Client: What is the target, and where does the binder sit?

Consultant: It is a HAD family phosphatase from Bdellovibrionota, possibly just one domain. The site lies near its C-terminus, where an exposed strand leads through a loop into a helix.

Client: Here is the target: MIKTLFFDMDGTLVDTELAAAKAVEECFLRWNYQISAQDVGFVSGRTWGKAFDYLFEKYPPPGERESATEEVLETYRAKIETDLIEVAGVRECIRDLAKEYPLALVSGSYRREILSILDRLGIRDCFQVVLGAEDYPASKPAPDGYLKAMEILGAEAATTLVFEDSTAGVASALSAGMQVCVITSTNHHDADTRGAHYFIPDLSGVNRAWVKALMAVANSG

And the starting 64-residue minibinder: AELIGKIEFGDADVYFFRLDDGDRLVALKDKDGRSYFVPRVPDEEDLPPSYRELIKIYERVFRR

Predicted starting complex, target first:
């Protein structure tokens, strides 16, 4: 029986891949680089830290790395403010589930971006726990973020369902001993989801009745 | 949830459930025991009666 629900953010509640790509392209153009489509594509599915390590080696930024990093992130945040792409059903799903289940959000994004997005969706108060990249020592695929959320909530791995979309996120949740539901509509890069238990296109129709039905679905056959 | 129907399709089975809120849930279980859920259409009490329409939905959504 599922008692607690954990969520990733990027690719699971919102689709931020395009905004990230555009922010990179615009900033590098301002720095007089015509960054290749292949190099813009490198950003997809990777953390900002890994993306900057790769891109700044090929395209040295003006001035200090920290200033260049912040310029890209500020551009990205502005695009999210203007053109946030929601996973279908996210607001209704989270609001309904919060009526019965403790919810945690565990993301590789920085806390500033996480809180801005949750406020924009009007669902920040639905989460008892919100963990960003700053809040746990090892990033996905290590289980640290999900295990920390579990500890804070006093939850058990065997009764926790994680919603994820990415290779690293699925591996993280499985390594924590949790059940995993994969969001497939945001799978722009053929994520490796081996070991995941449930697959849905988006959050449309995901609610308390859906979660309660998972036991019956698992036992059929 | 109440199981209301089952259709066999190749190596997979398709299950129809009525949920506690009255909505319907369509799940496909593959040979490895993984469960895939098709999009629900609100207020439609009779989903398409043929498994061909369900398979088209599955192929559109899950078979990339």
């Amino acid at each position: 029986m599922i008692k607690t629900l954990f969520f990733d953010m990027d690719g699971t509640l919102v689709d931020t891949e395009l905004a990230a790509a555009k922010a990179v392209e615009e900033c590098f153009l301002r720095w007089n680089y015509q960054i290749s489509a292949q190099d813009v594509g490198f950003v997809s599915g990777r953390t900002w830290g890994k993306a900057f390590d790769y891109l700044f080696e090929k395209y040295p930024p003006p001035g200090e790395r920290e200033s260049a990093t912040e310029e890209v992130l500020e551009t990205y945040r502005a695009k999210i403010e203007t053109d946030l792409i929601e996973v279908a059903g996210v607001r209704e799903c989270i609001r309904d589930l919060a009526k019965e289940y403790p919810l945690a959000l565990v993301s590789g994004s920085y806390r500033r971006e996480i809180l801005s997005i949750l406020d924009r969706l009007g669902i920040r108060d639905c989460f008892q726990v919100v963990l960003g990249a700053e809040d746990y020592p090892a990033s996905k695929p290590a289980p640290d973020g999900y295990l920390k959320a579990m500890e804070i909530l006093g939850a058990e791995a065997a009764t926790t369902l994680v919603f994820e979309d990415s290779t690293a996120g699925v591996a993280s949740a499985l390594s924590a001993g949790m059940q995993v539901c994969v969001i497939t509509s945001t799978n722009h890069h053929d994520a490796d989801t081996r070991g995941a238990h449930y697959f849905i296109p988006d959050l449309s129709g995901v609610n308390r009745a859906w979660v309660k039905a998972l036991m019956a679905v698992a036992n059929s056959g | 949830a109440e199981l209301i129907g089952k259709i066999e399709f190749g190596d997979a089975d398709v299950y129809f459930f009525r949920l506690d809120d009255g909505d319907r849930l369509v799940a496909l279980k593959d040979k490895d025991g993984r469960s895939y859920f098709v999009p629900r259409v609100p207020d439609e009490e009779d989903l398409p009666p043929s498994y061909r329409e369900l398979i088209k939905i599955y192929e559109r959504v899950f078979r990339r």

Consultant: All structures and outcomes here are computed predictions, not measurements. Residues I mention up to 64 are the binder's, and higher numbers are the target's. Each variant is built on the running best and compared with it.

Client: Is the Tyr15→Arg, Arg64→His variant predicted to strengthen or weaken binding?

Consultant: Predicted to weaken it. Binder Tyr15 rests against target Ser220 and hydrogen-bonds to the Gly221 backbone, while Arg64 has no lasting contact. A flexible arginine may replace the ring poorly, but the variant cannot be placed reliably, so its contacts are unknown.

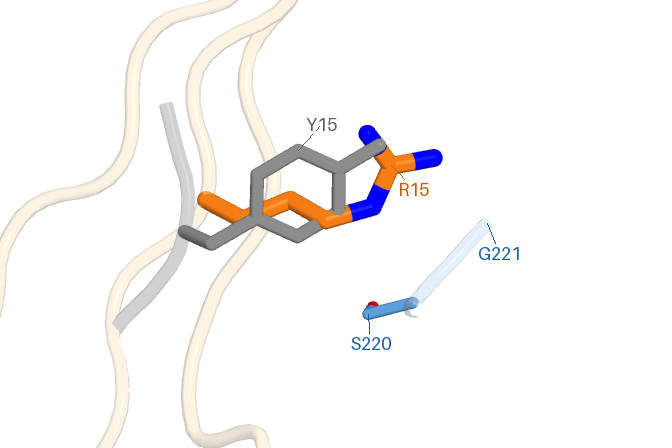
Tyr15→Arg beside Ser220 and Gly221, with the old side chain gray, the new one orange and target residues blue. Dashes in these pictures mark polar contacts in a single prediction; the discussion ignores those that don't recur across predictions.

Client: Tell me whether Leu19→Ile with Tyr36→Ala gains or loses affinity.

Consultant: It loses predicted affinity, and its position is uncertain. Leu19 meets Ala209 on the target's helix, and Tyr36 lies against Phe199 on its strand. Alanine removes that aromatic pairing and isoleucine shifts a branch, so either could contribute.

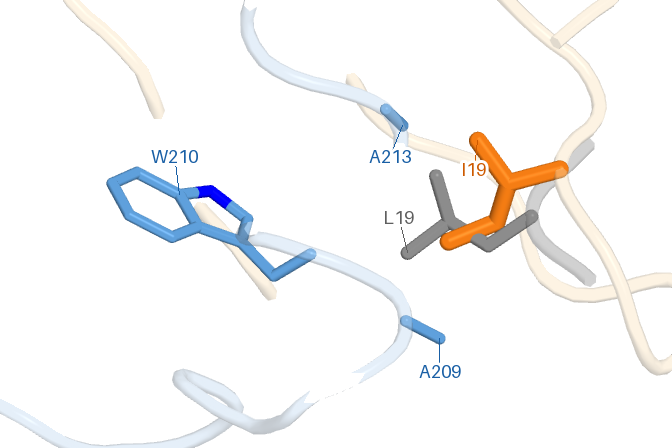
Leu19→Ile with target Ala209, Trp210 and Ala213.

Client: Hypothetically, would Tyr15→Gln and Phe37→Tyr make binding worse or better?

Consultant: Worse, in the prediction, with no dependable pose. Phe37 sits among target Tyr198, Ile200, Trp210, Leu214 and Val217. An added hydroxyl could be hard to accommodate in that greasy pocket, though Tyr15 also loses its ring.

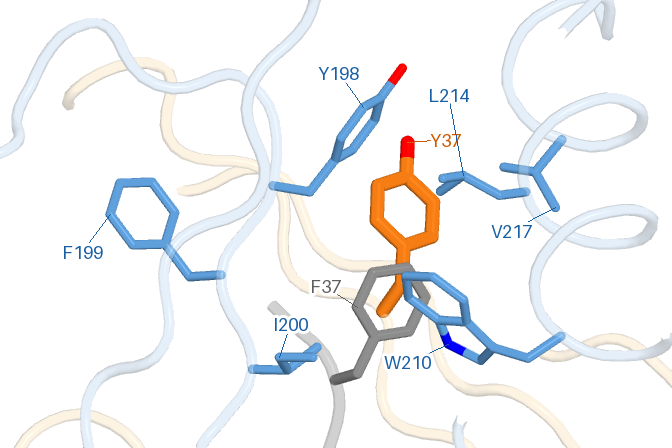
Phe37→Tyr among target Tyr198, Ile200, Trp210 and Leu214.

Client: So if I pair Tyr15→Met with Phe37→Tyr, does binding go down?

Consultant: Yes, predicted binding drops, and the placement is unclear. A hydrophobic replacement at 15 fails to rescue the pair. That casts suspicion on Tyr37, but both variants also remove Tyr15.

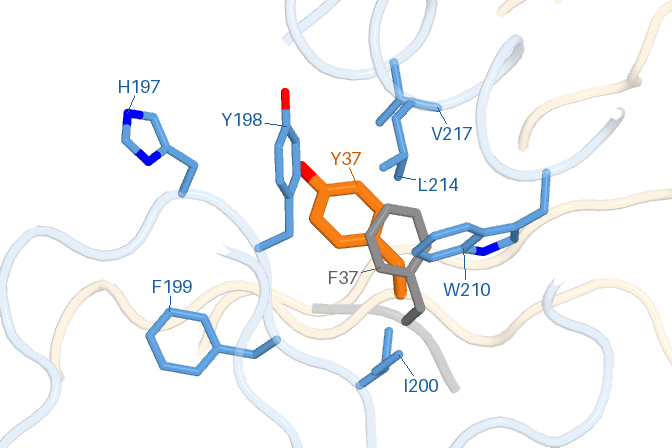
Phe37→Tyr with target Phe199, Ile200, Trp210 and Val217.

Client: Is Tyr36→Arg with Phe62→Asp expected to keep, gain or lose binding?

Consultant: Likely to lose binding, with no clear docking position. Arginine gives up the ring that meets target Phe199. Phe62 makes no consistent target contact, but aspartate there might unsettle the binder's own helix.

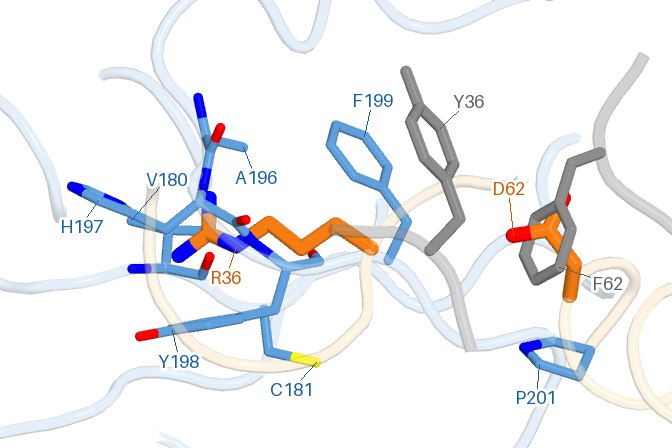
Tyr36→Arg and Phe62→Asp overlaid on the earlier design's pose, with target Tyr198, Phe199 and Pro201.

Client: Is binding preserved with Lys29→Gly and Phe62→Val?

Consultant: No, it is predicted to fall. Lys29 hydrogen-bonds to the backbone of target Val217, Ala218 and Ser220, where the helix ends. Exposed carbonyls at such an end suit a positive amine, which glycine lacks. The pose is unresolved, and Val62 may matter too.

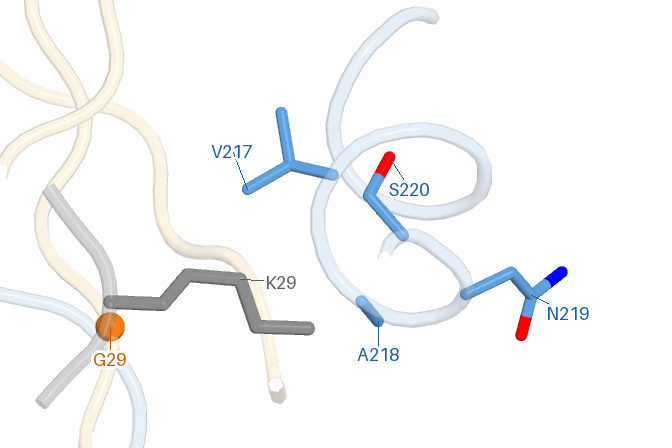
Lys29→Gly overlaid on the earlier design's pose, near target Val217, Ala218 and Ser220.

Client: Should Ala1→Gly, Tyr15→Arg, Leu25→Arg and Arg64→Lys strengthen or weaken binding?

Consultant: They are predicted to weaken it, leaving no trustworthy pose. Ala1 touches target Ala213 and Leu25 leans on Trp210. Removing a methyl and putting charges in place of Leu25 and Tyr15 plausibly erodes the nonpolar face.

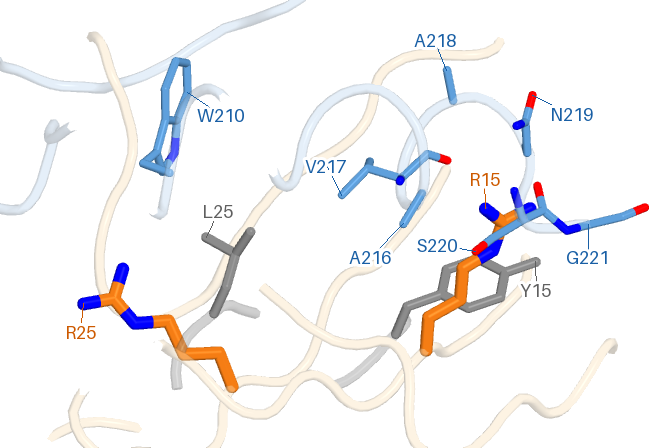
Tyr15→Arg and Leu25→Arg overlaid on the earlier design's pose, with target Trp210, Val217 and Ser220.

Client: Does Leu19→Phe with Lys29→Arg gain or lose affinity?

Consultant: It loses affinity in the model and has no settled placement. Arginine keeps the charge, but its broad tip may fit the helix end less neatly. Phenylalanine might also crowd target Ala209. The starting design remains the running best.

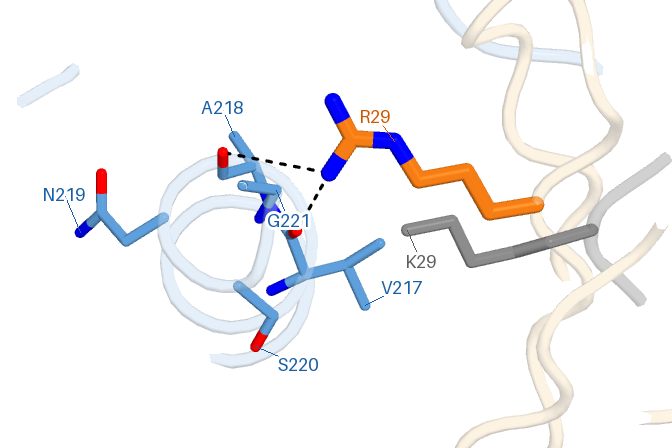
Lys29→Arg near target Val217, Ala218 and Ser220.

Client: Would Phe9→Tyr and Ser35→Val make binding worse or better?

Consultant: Better, by prediction, and both carry forward. Position 35 pairs its backbone with target His197 and Phe199, joining the strands. Valine keeps that pairing and the Tyr198 contact, and also reaches Val217, although Lys29 loses its bond to Val217. Valine suits strands and nonpolar neighbours, so it is the likelier cause, since position 9 stays off the interface.

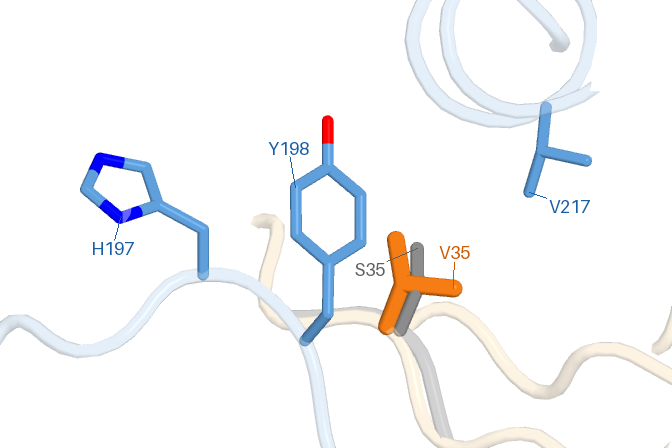
Ser35→Val with target His197, Tyr198 and Val217.

Client: If I introduce Asp21→Met and Lys29→His, does binding go down?

Consultant: Yes, it is predicted to drop sharply, with no reliable pose. Asp21 hydrogen-bonds to target Asn207 and touches Ala209, and methionine is a poor hydrogen-bond partner. Histidine, shorter than lysine and mostly neutral, may miss the backbone of Ala218 and Ser220.

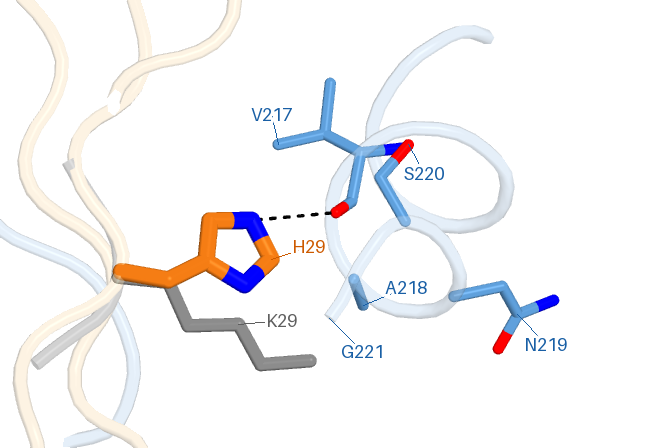
Lys29→His beside target Val217, Ala218 and Ser220.

Client: What is expected of Leu25→Tyr, Val35→Leu, Pro39→Asn and Leu47→Gly?

Consultant: Likely a large loss of binding, and the placement is uncertain. Bigger residues could crowd target Trp210 from position 25, and Tyr198 and Val217 from 35. Pro39 only grazes Pro201 and Leu47 has no regular target contact, but replacing them might loosen the binder's fold.

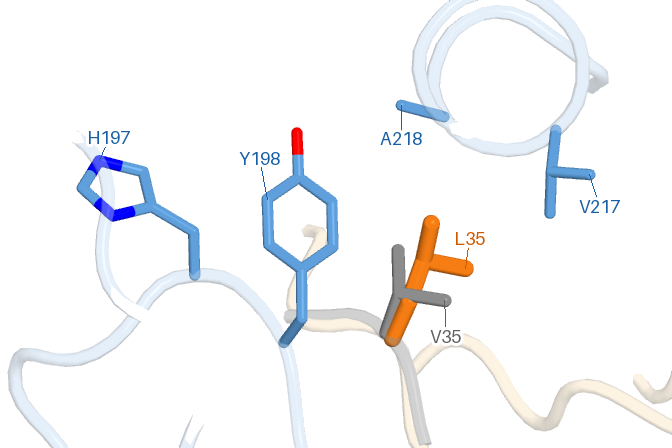
Val35→Leu with target His197, Tyr198, Val217 and Ala218.

Client: Is binding preserved with Phe17→Leu, Leu25→Glu, Tyr36→Gln and Tyr51→Asp?

Consultant: No, it is predicted to be greatly reduced, without a clear pose. Phe17 covers target Ala216 and Val217, and leucine is smaller. Polar residues also replace the partners of Trp210 and Phe199, while Asp51 alters the binder's helix away from the interface. No single swap can be blamed.

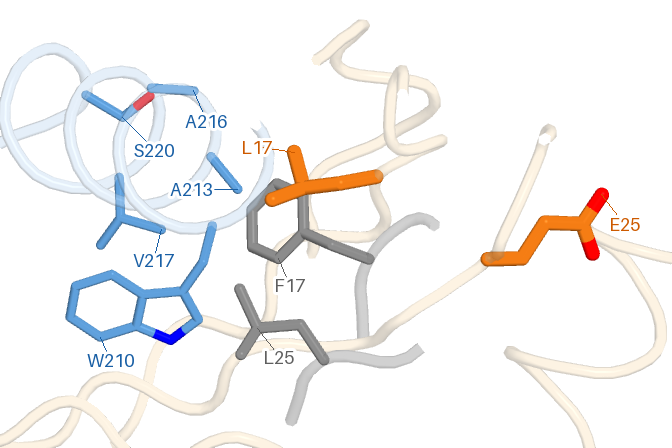
Phe17→Leu and Leu25→Glu with target Trp210, Ala216 and Val217.

Client: Are Pro48→Glu and Ile57→Arg predicted to strengthen or weaken binding?

Consultant: Predicted to strengthen it greatly, making this the running best. Ile57 had no stable target contact, whereas the longer arginine lies against Pro201, and binder Pro39 now meets Ser204. Glu48 stays off the interface, though removing proline may steady the binder's helix. The new contacts alone hardly explain so large a gain.

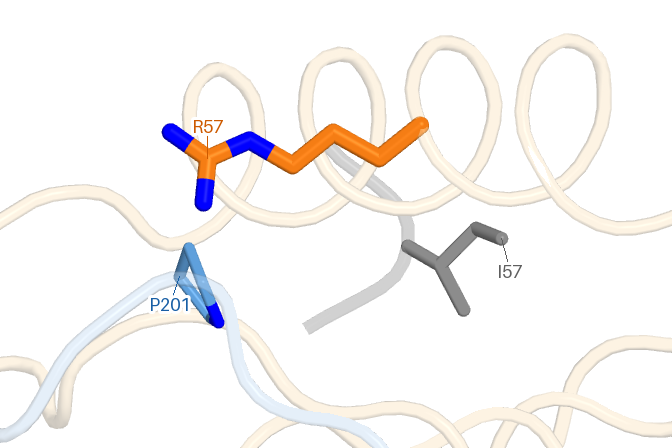
Ile57→Arg near target Pro201, with the old binder overlaid on the new pose.

Client: Tell me whether Leu3→Phe with Phe17→Leu gains or loses affinity.

Consultant: It gains predicted affinity, and both swaps stay. Unlike Leu3, Phe3 covers target Ala216 and Val217, while Leu17 retains only Val217. In effect the ring moves to a neighbouring strand, and the smaller leucine may make room. Binder Tyr15 and Ala27 now touch Val217, and Lys29 bonds to it again. That apparently outweighs losing the Tyr15 bond to Gly221, the Phe37 contact with Val217 and the Pro39 contact with Ser204.

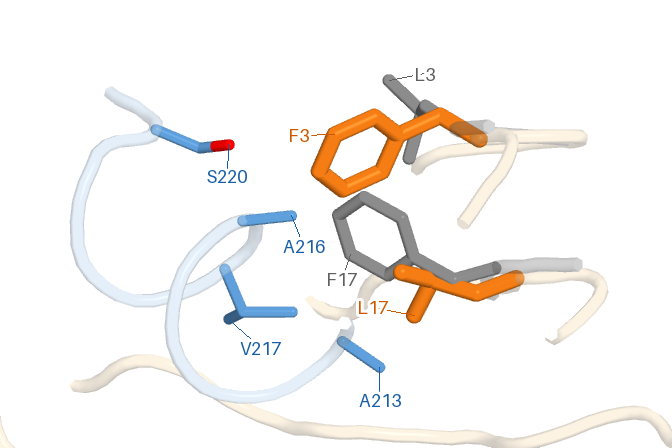
Phe17→Leu and Leu3→Phe with target Ala213, Ala216, Val217 and Ser220.

Client: Would Phe3→Thr, Lys29→Arg, Tyr36→Glu and Phe37→Tyr make binding worse or better?

Consultant: Much worse, the prediction says, and the pose is unresolved. The swaps remove the rings over target Ala216 and Phe199, alter the group capping the helix, and add a hydroxyl at the pocket. Each could hurt, and their shares cannot be separated.

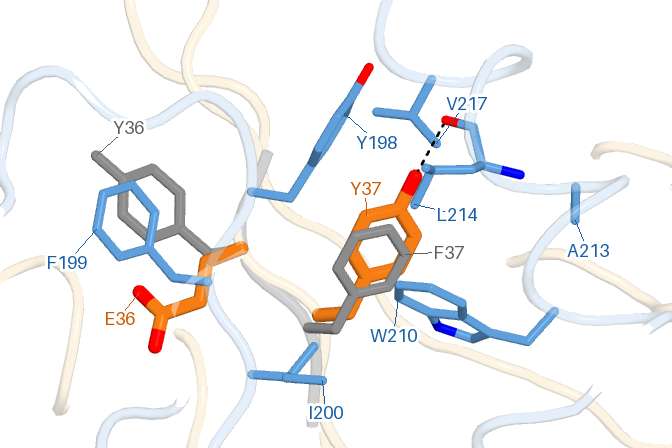
Phe37→Tyr and Tyr36→Glu with target Tyr198, Phe199, Ile200 and Trp210.

Client: So with Phe3→Ile and Tyr58→Thr, does binding go down?

Consultant: Yes, steeply, as modelled. Where Phe3 covered target Ala216 and Val217, isoleucine merely brushes Ala216 and Ser220, suggesting that greasiness without reach is insufficient. Position 58 has no persistent target contact either way, but neighbouring Arg57 loses Pro201, so threonine may disturb the binder's helix.

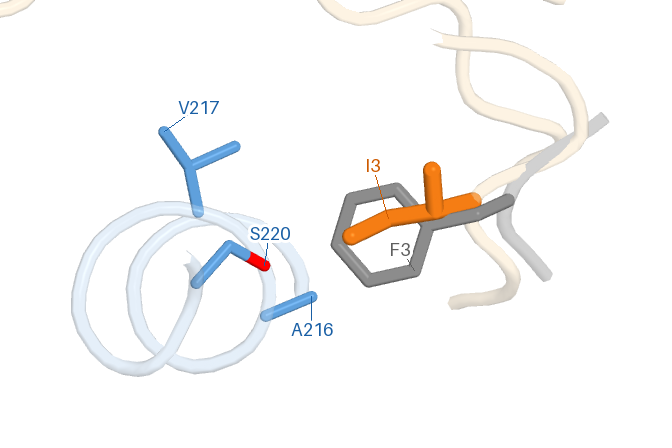
Phe3→Ile near target Ala216, Val217 and Ser220.

Client: Is Phe3→Trp with Leu17→Tyr expected to keep, gain or lose binding?

Consultant: Likely to lose a great deal. Trp3 makes no lasting target contact. Tyr17 touches Ala216 and Val217 and hydrogen-bonds to Ser220 and the Ala216 backbone, yet binder Tyr15, Ala27 and Lys29 all lose their hold on Val217. Two enlarged side chains probably crowd this patch, and the new bonds do not compensate.

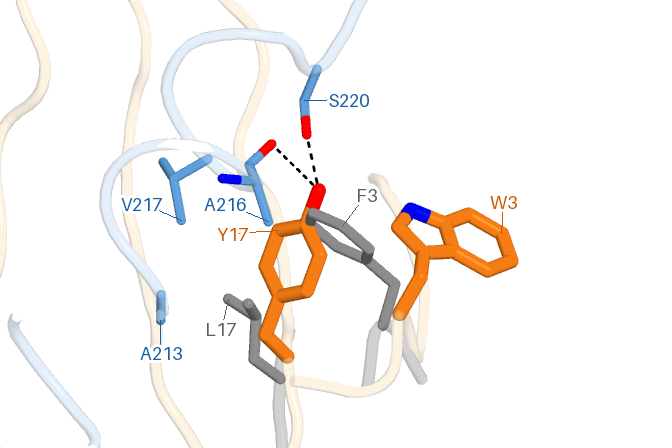
Leu17→Tyr and Phe3→Trp with target Ala213, Ala216, Val217 and Ser220.

Client: Is binding preserved with Ala1→Pro, Arg34→Lys, Arg40→Pro and Phe62→Gln?

Consultant: Preserved and improved, by prediction, so all four are kept. Pro1 adds target Lys212 to the Ala213 contact. Lys34 stays against Phe199, but leaves Arg194 and bonds to the Ala196 backbone instead. Pro40 gives up arginine's hydrogen bonds to Gly205 and Asn207, yet still touches Gly205 and gains Trp210, while Pro39 regains Ser204. Gln62 stays off the interface. Compact, rigid prolines may suit these edges, but no swap is tested alone.

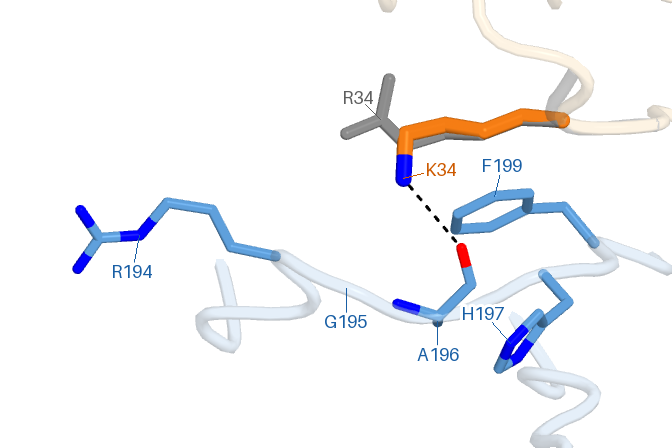
Arg34→Lys with target Arg194, Ala196 and Phe199.

Client: Which design comes out best overall?

Consultant: That last variant, predicted to bind far better than the start, with a confidently modelled interface: PEFIGKIEYGDADVYFLRLDDGDRLVALKDKDGKVYFVPPVPDEEDLEPSYRELIKRYERVQRR

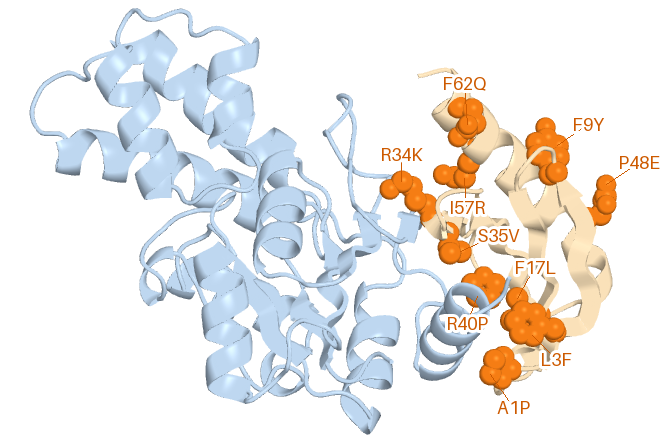
The final complex, with the target pale blue, the binder pale orange and side chains that differ from the start as orange spheres.

Client: What does this target want from a binder?

Consultant: The predictions favor a binder strand that pairs with target His197 and Phe199 through the backbone at 35 and 37. Compact Val35 meets Tyr198 and Val217, the Tyr36 ring lies on Phe199, and Phe37 fills the pocket formed by Tyr198, Ile200, Trp210 and Leu214.

Along the target's helix, they favor well-fitted nonpolar surfaces: Phe3 beside the smaller Leu17, Tyr15 and Ala27 around Val217, and Leu25 on Trp210. Polar groups belong at the rim, with Lys29 at the helix end, Asp21 at Asn207, Lys34 at the Ala196 backbone and Arg64 in a salt bridge with Asp190. Prolines at 1, 39 and 40 line the edges, and Arg57 reaches Pro201.

The predictions argue against a hydroxyl at 37, losing the ring at 15 or 36, replacing Lys29, putting charge at 25, shrinking Phe3, or enlarging 3 and 17 together. Because the swaps all come in groups, these are patterns across variants, and no single swap's effect is established.